# Reading a minibinder interface on phosphoglycolate phosphatase

A loop phenylalanine stands out at this site on phosphoglycolate phosphatase from Bacteroidales, offering a binder both an aromatic ring and a backbone for hydrogen bonding. Nearby lie a glycine-rich loop and a helical surface of mixed charged and hydrophobic residues.

Target sequence: MAYKLVIFDLDGTLVDTIADLGTAVNVALEKKGLPLHTLEEYRVMVGNGVRKLVQRAMPVAMQADEALLDGLLADFMSYYIEHINDRSVPYPGIPELLADLDAAGVKLAVASNKFQSGAEKLVGRLFPQVPFVAVCGGGQGRPLKPDPAVIRQICEAAGEPLGRTALVGDSGTDMATAAAAGIPAVAVTWGFRPEAARAAADRVAETAAELREILISRDCADA

Starting 85-residue minibinder: SMDEERERFKRLAPILMKVHRELGDDNPSADEIIALLRERKAKHKLTDEELQFLIDVVRLAGGGNADQVLEYFMELMEKALEANR

Predicted structure:
């Protein structure tokens, strides 16, 4: 059976957000006179939420300083909310993948822990031609992933059953969400936390082309 | 001004995190967080408006861990800044 609905994570799956995240952390660090990092250094810090990202960016000796962390986090959020969409770009092959899935009759949705307004801005700017049936972020009165509520809400909105739905993500959080919802999970390796995702996924894709073959396969969801 | 609102939000987020941490529970209920916010209003010199904003964040989040509360903080902060454009 082919999938009728595919739900995607945003950061690290559809969109490479590292440049905007890293810049926002560096703005916060600079205000406190703390050492800055390169984007490549930030790639090994992201993937476990913004508070952990900021903590990991602090000098090791200071990482237990809760007051400093809270102050840095406040500065990070103040900058990031206004600069969320400055340099973020789709991963290679993603726009083509989404167009191919749409042409194949697959409904598309986003399930992200990013605040709702930020998710809407990124998707609207980067994927204006893609007819997502839902773009769901945080700030909508439901628990964040790995709680499966967002999956059930999207399935209801799309009019598609869980049995014809898959979740695509780059993190262990996405894999846990899929498991809690009782749907297949596909891990992508190009994102932020590929090793944790790979360890828990039903299927793994290393490119958008491989992901396309998995999602459009006639044998999807074979038991 | 927009700059004054941004500075206000930068002050409020650490206050919410301090109150959340004080509960000693990684996943407190909304009612627990709100009760402590009300009790700590004077300590943190919160205005009625600032207290209500934090209560609105916690209600929308339904309680939960720090990451959950922070994502809802960012959503309401964005809405407030957008309303002032």
């Amino acid at each position: 059976m082919a999938y009728k609905l595919v739900i995607f994570d945003l950061d690290g799956t559809l969109v490479d957000t590292i440049a905007d995240l890293g810049t926002a952390v560096n703005v916060a660090l600079e205000k406190k006179g703390l050492p800055l990092h390169t984007l490549e250094e930030y790639r090994v810090m992201v993937g476990n939420g913004v508070r952990k990202l900021v903590q990991r960016a602090m000098p090791v000796a200071m990482q237990a300083d809760e007051a400093l962390l809270d102050g840095l986090l406040a500065d990070f959020m103040s900058y990031y909310i206004e600069h969320i969409n400055d340099r973020s770009v789709p991963y290679p092959g993603i726009p083509e993948l989404l167009a191919d899935l749409d042409a194949a009759g697959v409904k598309l949705a986003v399930a992200s822990n990013k605040f709702q307004s930020g998710a809407e801005k990124l998707v609207g700017r980067l994927f204006p031609q893609v007819p997502f049936v839902a773009v769901c972020g945080g700030g909508q009165g439901r628990p964040l992933k790995p709680d499966p509520a967002v999956i059930r809400q999207i399935c209801e909105a799309a009019g598609e059953p869980l049995g014809r739905t898959a979740l695509v993500g780059d993190s262990g959080t996405d894999m846990a969400t899929a498991a809690a919802a009782g749907i297949p999970a596909v891990a992508v390796t190009w994102g932020f936390r590929p090793e944790a995702a790979r360890a828990a996924a039903d299927r793994v894709a290393e490119t958008a082309a491989e992901l396309r073959e998995i999602l459009i396969s006639r044998d999807c969801a074979d038991a | 001004s927009m700059d004054e609102e941004r500075e206000r939000f930068k002050r409020l987020a650490p206050i919410l995190m301090k109150v959340h941490r004080e509960l000693g529970d990684d996943n407190p209920s909304a009612d627990e967080i709100i009760a402590l916010l009300r009790e700590r209003k004077a300590k943190h010199k919160l205005t009625d408006e600032e207290l209500q904003f934090l209560i609105d964040v916690v209600r929308l989040a339904g309680g939960g861990n720090a990451d959950q509360v922070l994502e809802y903080f960012m959503e309401l902060m964005e809405k407030a800044l957008e309303a002032n454009r």

All structures and binding effects described here were computed rather than measured. Each variant made one binder substitution in the parent, meaning the best design up to that point.

## Charged positions on helices 1 and 4

Glu75 to Phe, in binder helix 4, was predicted to destabilize the complex. The glutamate had hydrogen-bonded to target Ser117 and the backbone of Gln116 and Ser117. A phenyl ring cannot replace those bonds, which may be why the variant had no reliable placement.

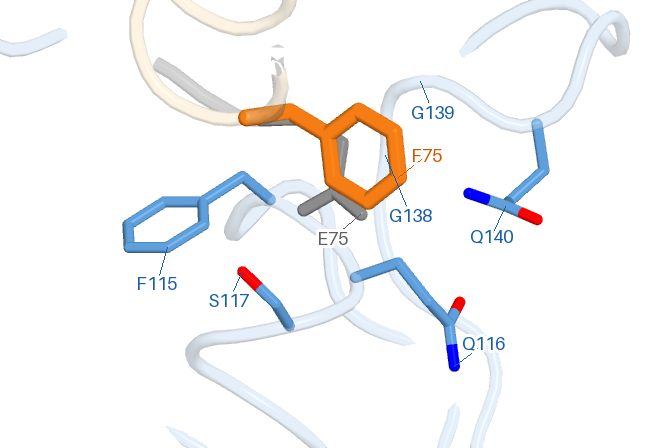
Glu75 to Phe near target Gln116 and Ser117, with the old side chain gray, the new one orange and target residues blue. The close-ups each come from a single predicted structure, whose polar contacts are dashed; the discussion ignores those that don't recur across predictions.

Asp67 to Thr, earlier in that helix, underperformed in silico. The aspartate had only grazed target Asn48, Arg51 and Leu144, and the variant's binding geometry was uncertain, so contacts did not explain the loss.

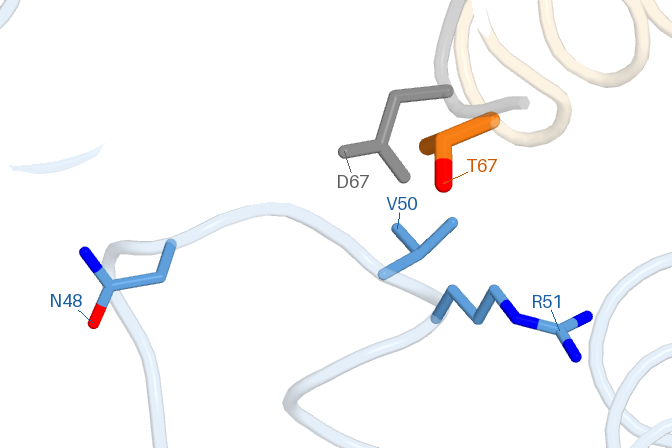
Asp67 to Thr, overlaid on the parent's pose, beside target Asn48, Val50 and Arg51.

For Arg21 to His, in helix 1, the predicted effect was negative. Despite lying near target Arg51, the arginine had formed salt bridges with target Glu66 and Asp70. Shorter, mostly neutral histidine probably could not maintain them, though its model was too uncertain to tell.

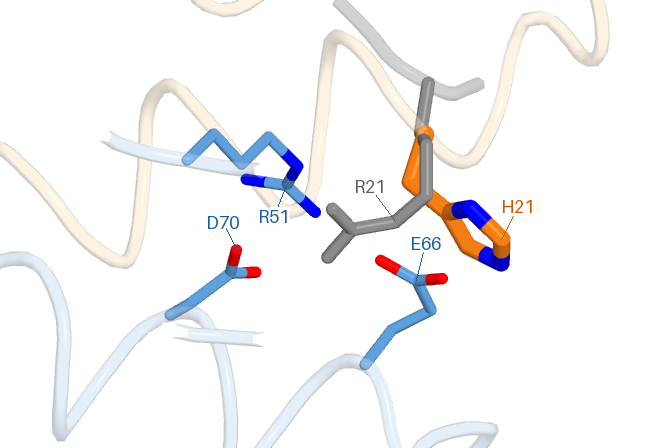
Arg21 to His with target Arg51, Glu66 and Asp70.

## Helix 1 and the acidic patch

Pro14 to Val was predicted to stabilize the complex greatly and was carried forward. Proline had contacted target Asp70 and Ala74, whereas valine kept only Asp70, and binder Met77 traded target Met77 for Ser78. The gain may have come from the helix itself, since valine restores the backbone NH that proline lacks.

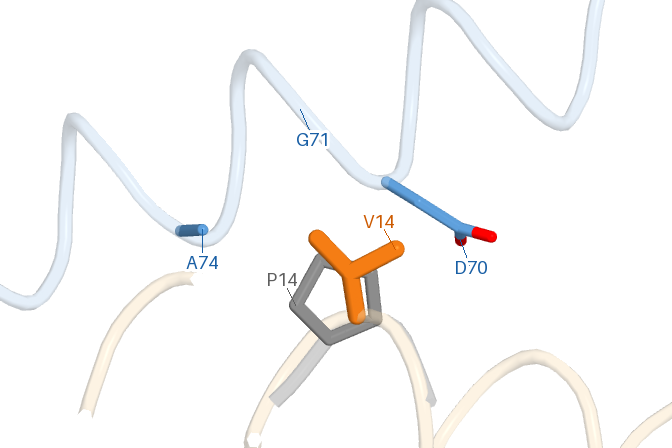
Pro14 to Val facing target Asp70, Gly71 and Ala74.

Arg21 to Asn underperformed the new parent by a wide margin in silico. No dependable pose emerged. As with histidine, the likely problem was too little reach and no positive charge for target Glu66 and Asp70.

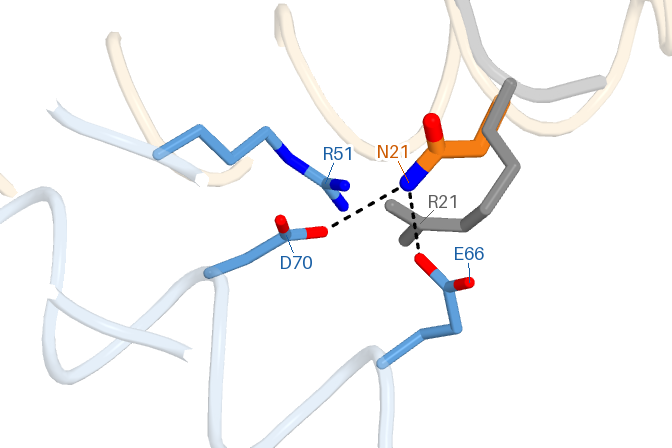
Arg21 to Asn with target Arg51, Glu66 and Asp70.

## Helix 4 and the target loops

Glu75 to Phe, now in the Val14 parent, had a negative predicted effect. This time the ring could be placed, against target Phe115, Gly138 and Gly139, but the hydrogen bonds to Gln116 and Ser117 were gone. Nonpolar packing apparently did not repay their loss.

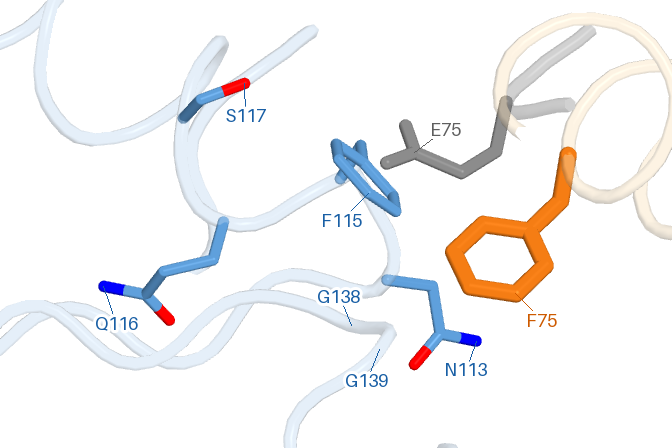
Glu75 to Phe among target Phe115, Gln116, Ser117 and Gly139.

Gln68 to Val was predicted to destabilize the complex. Both side chains rested on target Leu144, but binder Glu71 lost its packing with target Asn113 and Lys114. The branched valine may have disturbed how this stretch of helix sat.

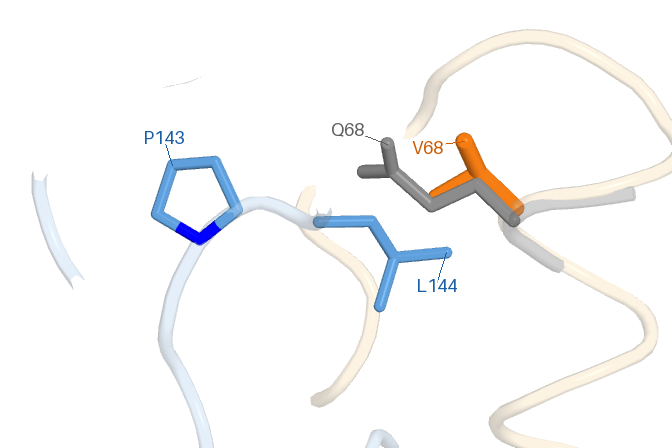
Gln68 to Val beside target Pro143 and Leu144.

## Around the hydrophobic patch

Met17 to Asp, in helix 1, had a strongly negative predicted effect. Methionine had lightly brushed target Arg51 and Asp70, while aspartate made a salt bridge with Arg51 and touched Leu73. However, the pose shifted, and binder Lys10 and Arg21 lost packing with target Asp75 and Glu66, respectively. The new ion pair seemingly came at the expense of the wider fit.

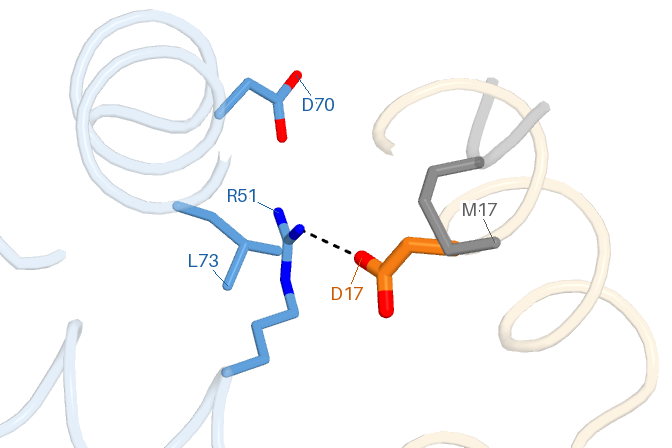
Met17 to Asp near target Arg51, Asp70 and Leu73.

Met74 to Leu, in helix 4, underperformed in silico. Either residue contacted target Met77 and Phe115, although binder Leu60 lost touch with target Gly139. Flexible, unbranched methionine may fit this space better.

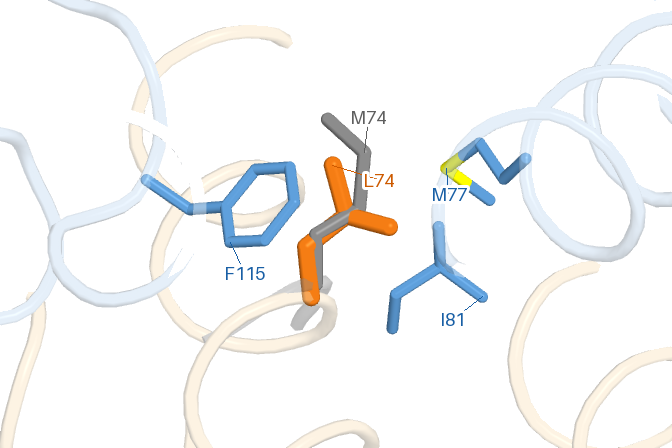
Met74 to Leu against target Met77, Ile81 and Phe115.

Ala13 to Gly, in helix 1, was predicted to destabilize the complex. Alanine had just reached target Ala74 and Met77, and glycine made no lasting contact. Glycine's poor helix propensity could also have contributed.

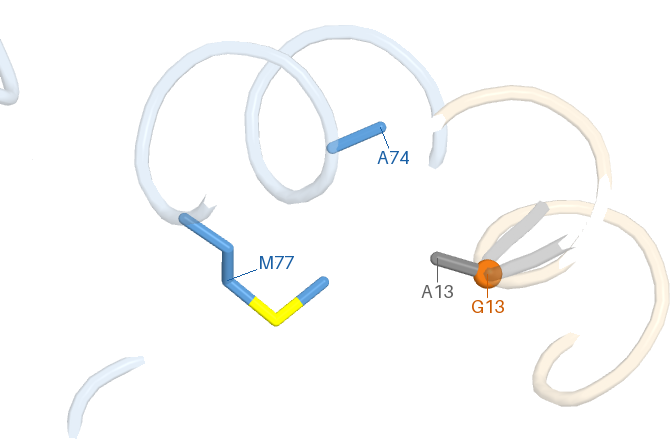
Ala13 to Gly opposite target Ala74 and Met77.

Leu70 to Ile, in helix 4, far outperformed the parent in silico and was kept alongside Val14. Leucine had lain against target Leu73 and Met77, whereas isoleucine met Arg51 and Leu73. Because the two are isomers, the benefit probably came from shape, with the branch redirecting nonpolar bulk toward the target's arginine.

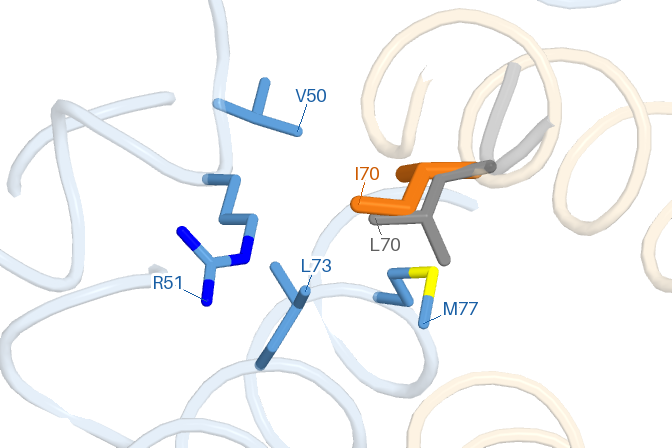
Leu70 to Ile among target Val50, Arg51, Leu73 and Met77.

## The middle of helix 4

For Glu71 to Lys, the predicted effect was strongly negative. Glutamate had contacted target Asn113 and Lys114 and hydrogen-bonded to the Phe115 backbone. Lysine bonded to the Asn113 backbone instead, while binder Tyr72 lost its bond to target Arg142 and binder Glu75 lost some packing. Replacing an acceptor with a positively charged donor appeared to unsettle the surrounding network.

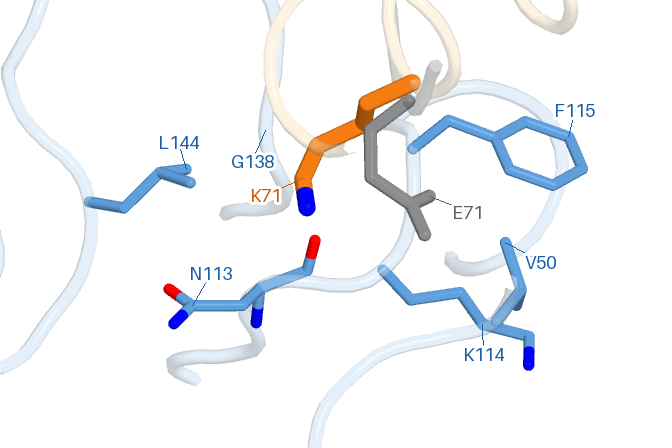
Glu71 to Lys near target Asn113, Lys114, Phe115 and Leu144.

Phe73 to Trp underperformed in silico. Both rings leaned on target Met77, and binder Tyr72 exchanged target Gly138 for Gln140. The larger ring found no new partner and may have nudged its neighbor.

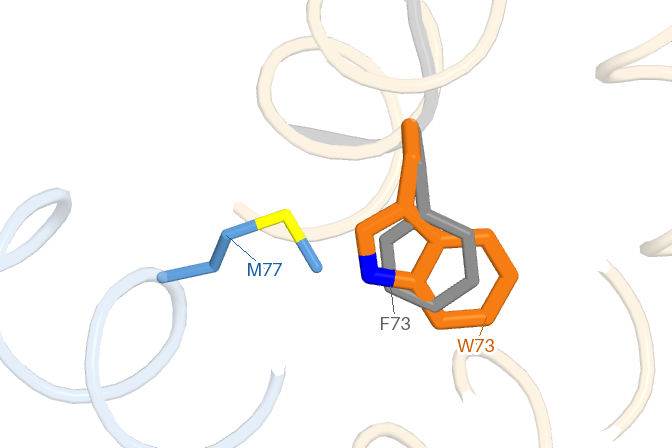
Phe73 to Trp beside target Met77.

## Facing target Arg51 and Asp70

Ala13 to Glu was predicted to destabilize the complex severely. Unlike the small alanine, glutamate pressed against target Leu73, Ala74 and Met77, and it brought negative charge close to Asp70. Binder Asp67 gained salt bridges, but binder Glu71 lost its hold on target Asn113 through Phe115. A carboxylate was probably costly on a nonpolar patch next to another acid.

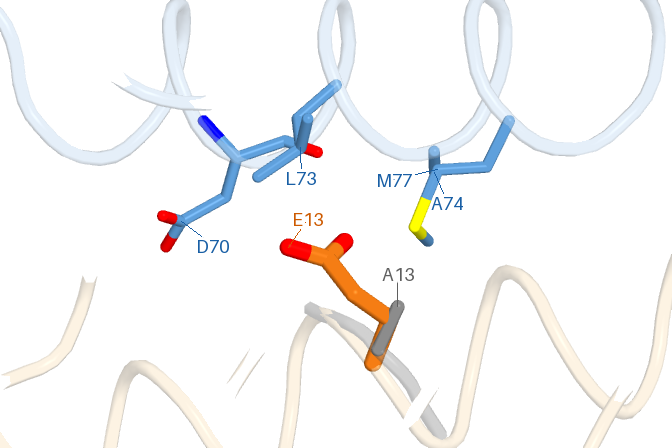
Ala13 to Glu with target Asp70, Leu73, Ala74 and Met77.

Arg21 to Ser greatly underperformed in silico. Serine touched target Arg51 but formed neither of arginine's salt bridges. The binder shifted, and its Lys10 lost the bridge to target Asp75, consistent with Arg21 holding helix 1 in place.

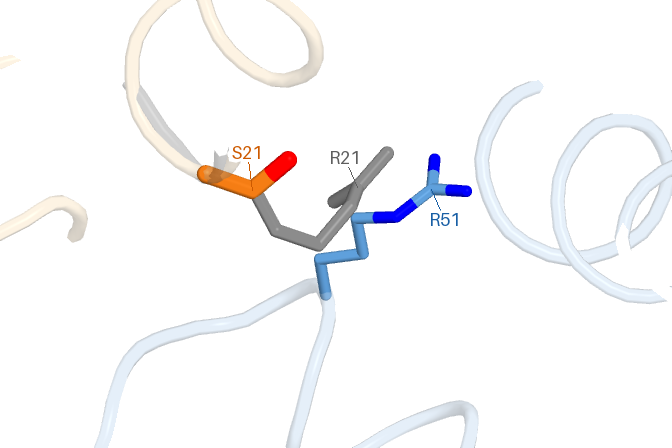
Arg21 to Ser near target Arg51, with the parent overlaid on the variant's pose.

Ala66 to Met, in helix 4, had a positive predicted effect and joined Val14 and Ile70 in the parent. Alanine had scarcely reached target Arg51, while methionine packed against it, plausibly helped by its long, flexible side chain. Elsewhere, binder Leu81 replaced Glu78 against target Ile81, and binder Phe73 lost contact with target Met77.

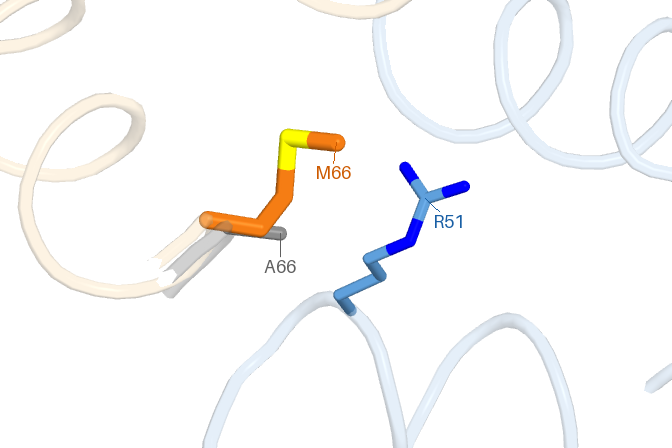
Ala66 to Met beside target Arg51.

Met17 to His was predicted to destabilize the complex sharply. Both residues contacted target Asp70 and Leu73, so the local partners explained little. Farther away, binder Gln68 and Tyr72 lost hydrogen bonds to the backbone of target Leu144 and Gly139, respectively. Together with the aspartate variant, this suggested a preference for a flexible nonpolar residue here.

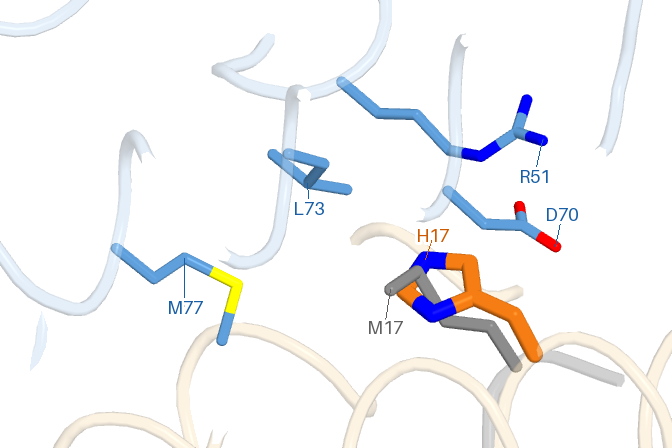
Met17 to His among target Arg51, Asp70, Leu73 and Met77.

## The start of helix 1

For Glu5 to Leu, the predicted effect was essentially neutral, and the parent was retained. Neither side chain made persistent contact with the target, which probably explained the indifference.

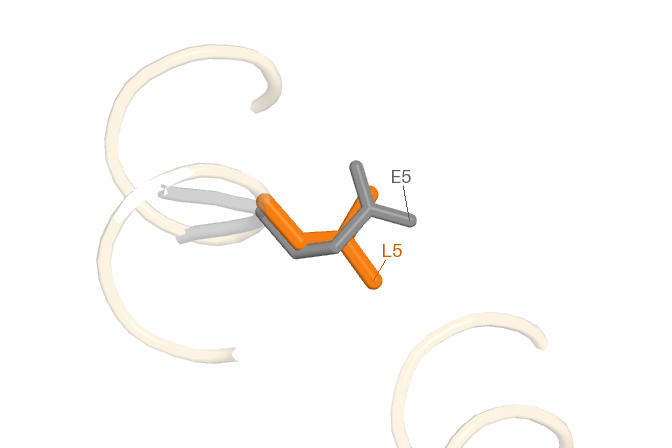
Glu5 to Leu, with no target residue close enough to draw.

## What the target wants from a binder

The best design combined Pro14 to Val, Leu70 to Ile and Ala66 to Met. It far outperformed the start in silico, and its interface was predicted with confidence.

Final sequence: SMDEERERFKRLAVILMKVHRELGDDNPSADEIIALLRERKAKHKLTDEELQFLIDVVRLAGGGNMDQVIEYFMELMEKALEANR

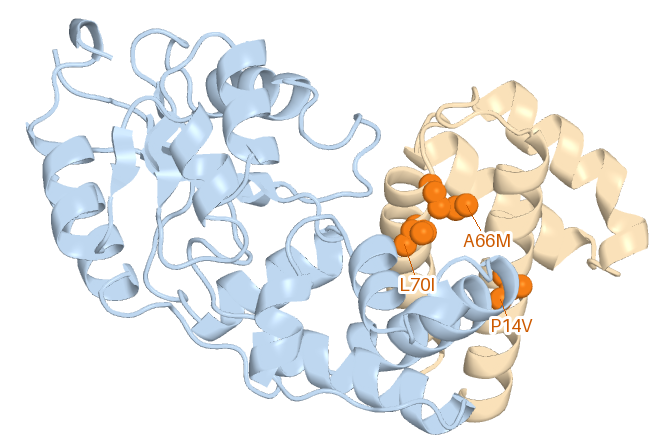
The final complex, with the target pale blue, the binder pale orange and the substituted side chains Val14, Met66 and Ile70 as orange spheres.

On helix 4, the predictions favored glutamates at 71 and 75, accepting hydrogen bonds from target Phe115 through Ser117, and Gln68 beside target Leu144. Binder Tyr72 lay along the glycine-rich loop, though it was never varied. Nonpolar shape also mattered, with Met66 and Ile70 preferred against target Arg51, Met74 between target Met77 and Phe115, and Phe over Trp at 73.

On helix 1, they favored a long, positive Arg21 for target Glu66 and Asp70, a flexible Met17, a small Ala13, and valine over proline at 14. They argued against glycine or an acid at 13, polar replacements at 17, shorter residues at 21, charge reversal at 71, and giving up the hydrogen bonds at 75 for aromatic bulk.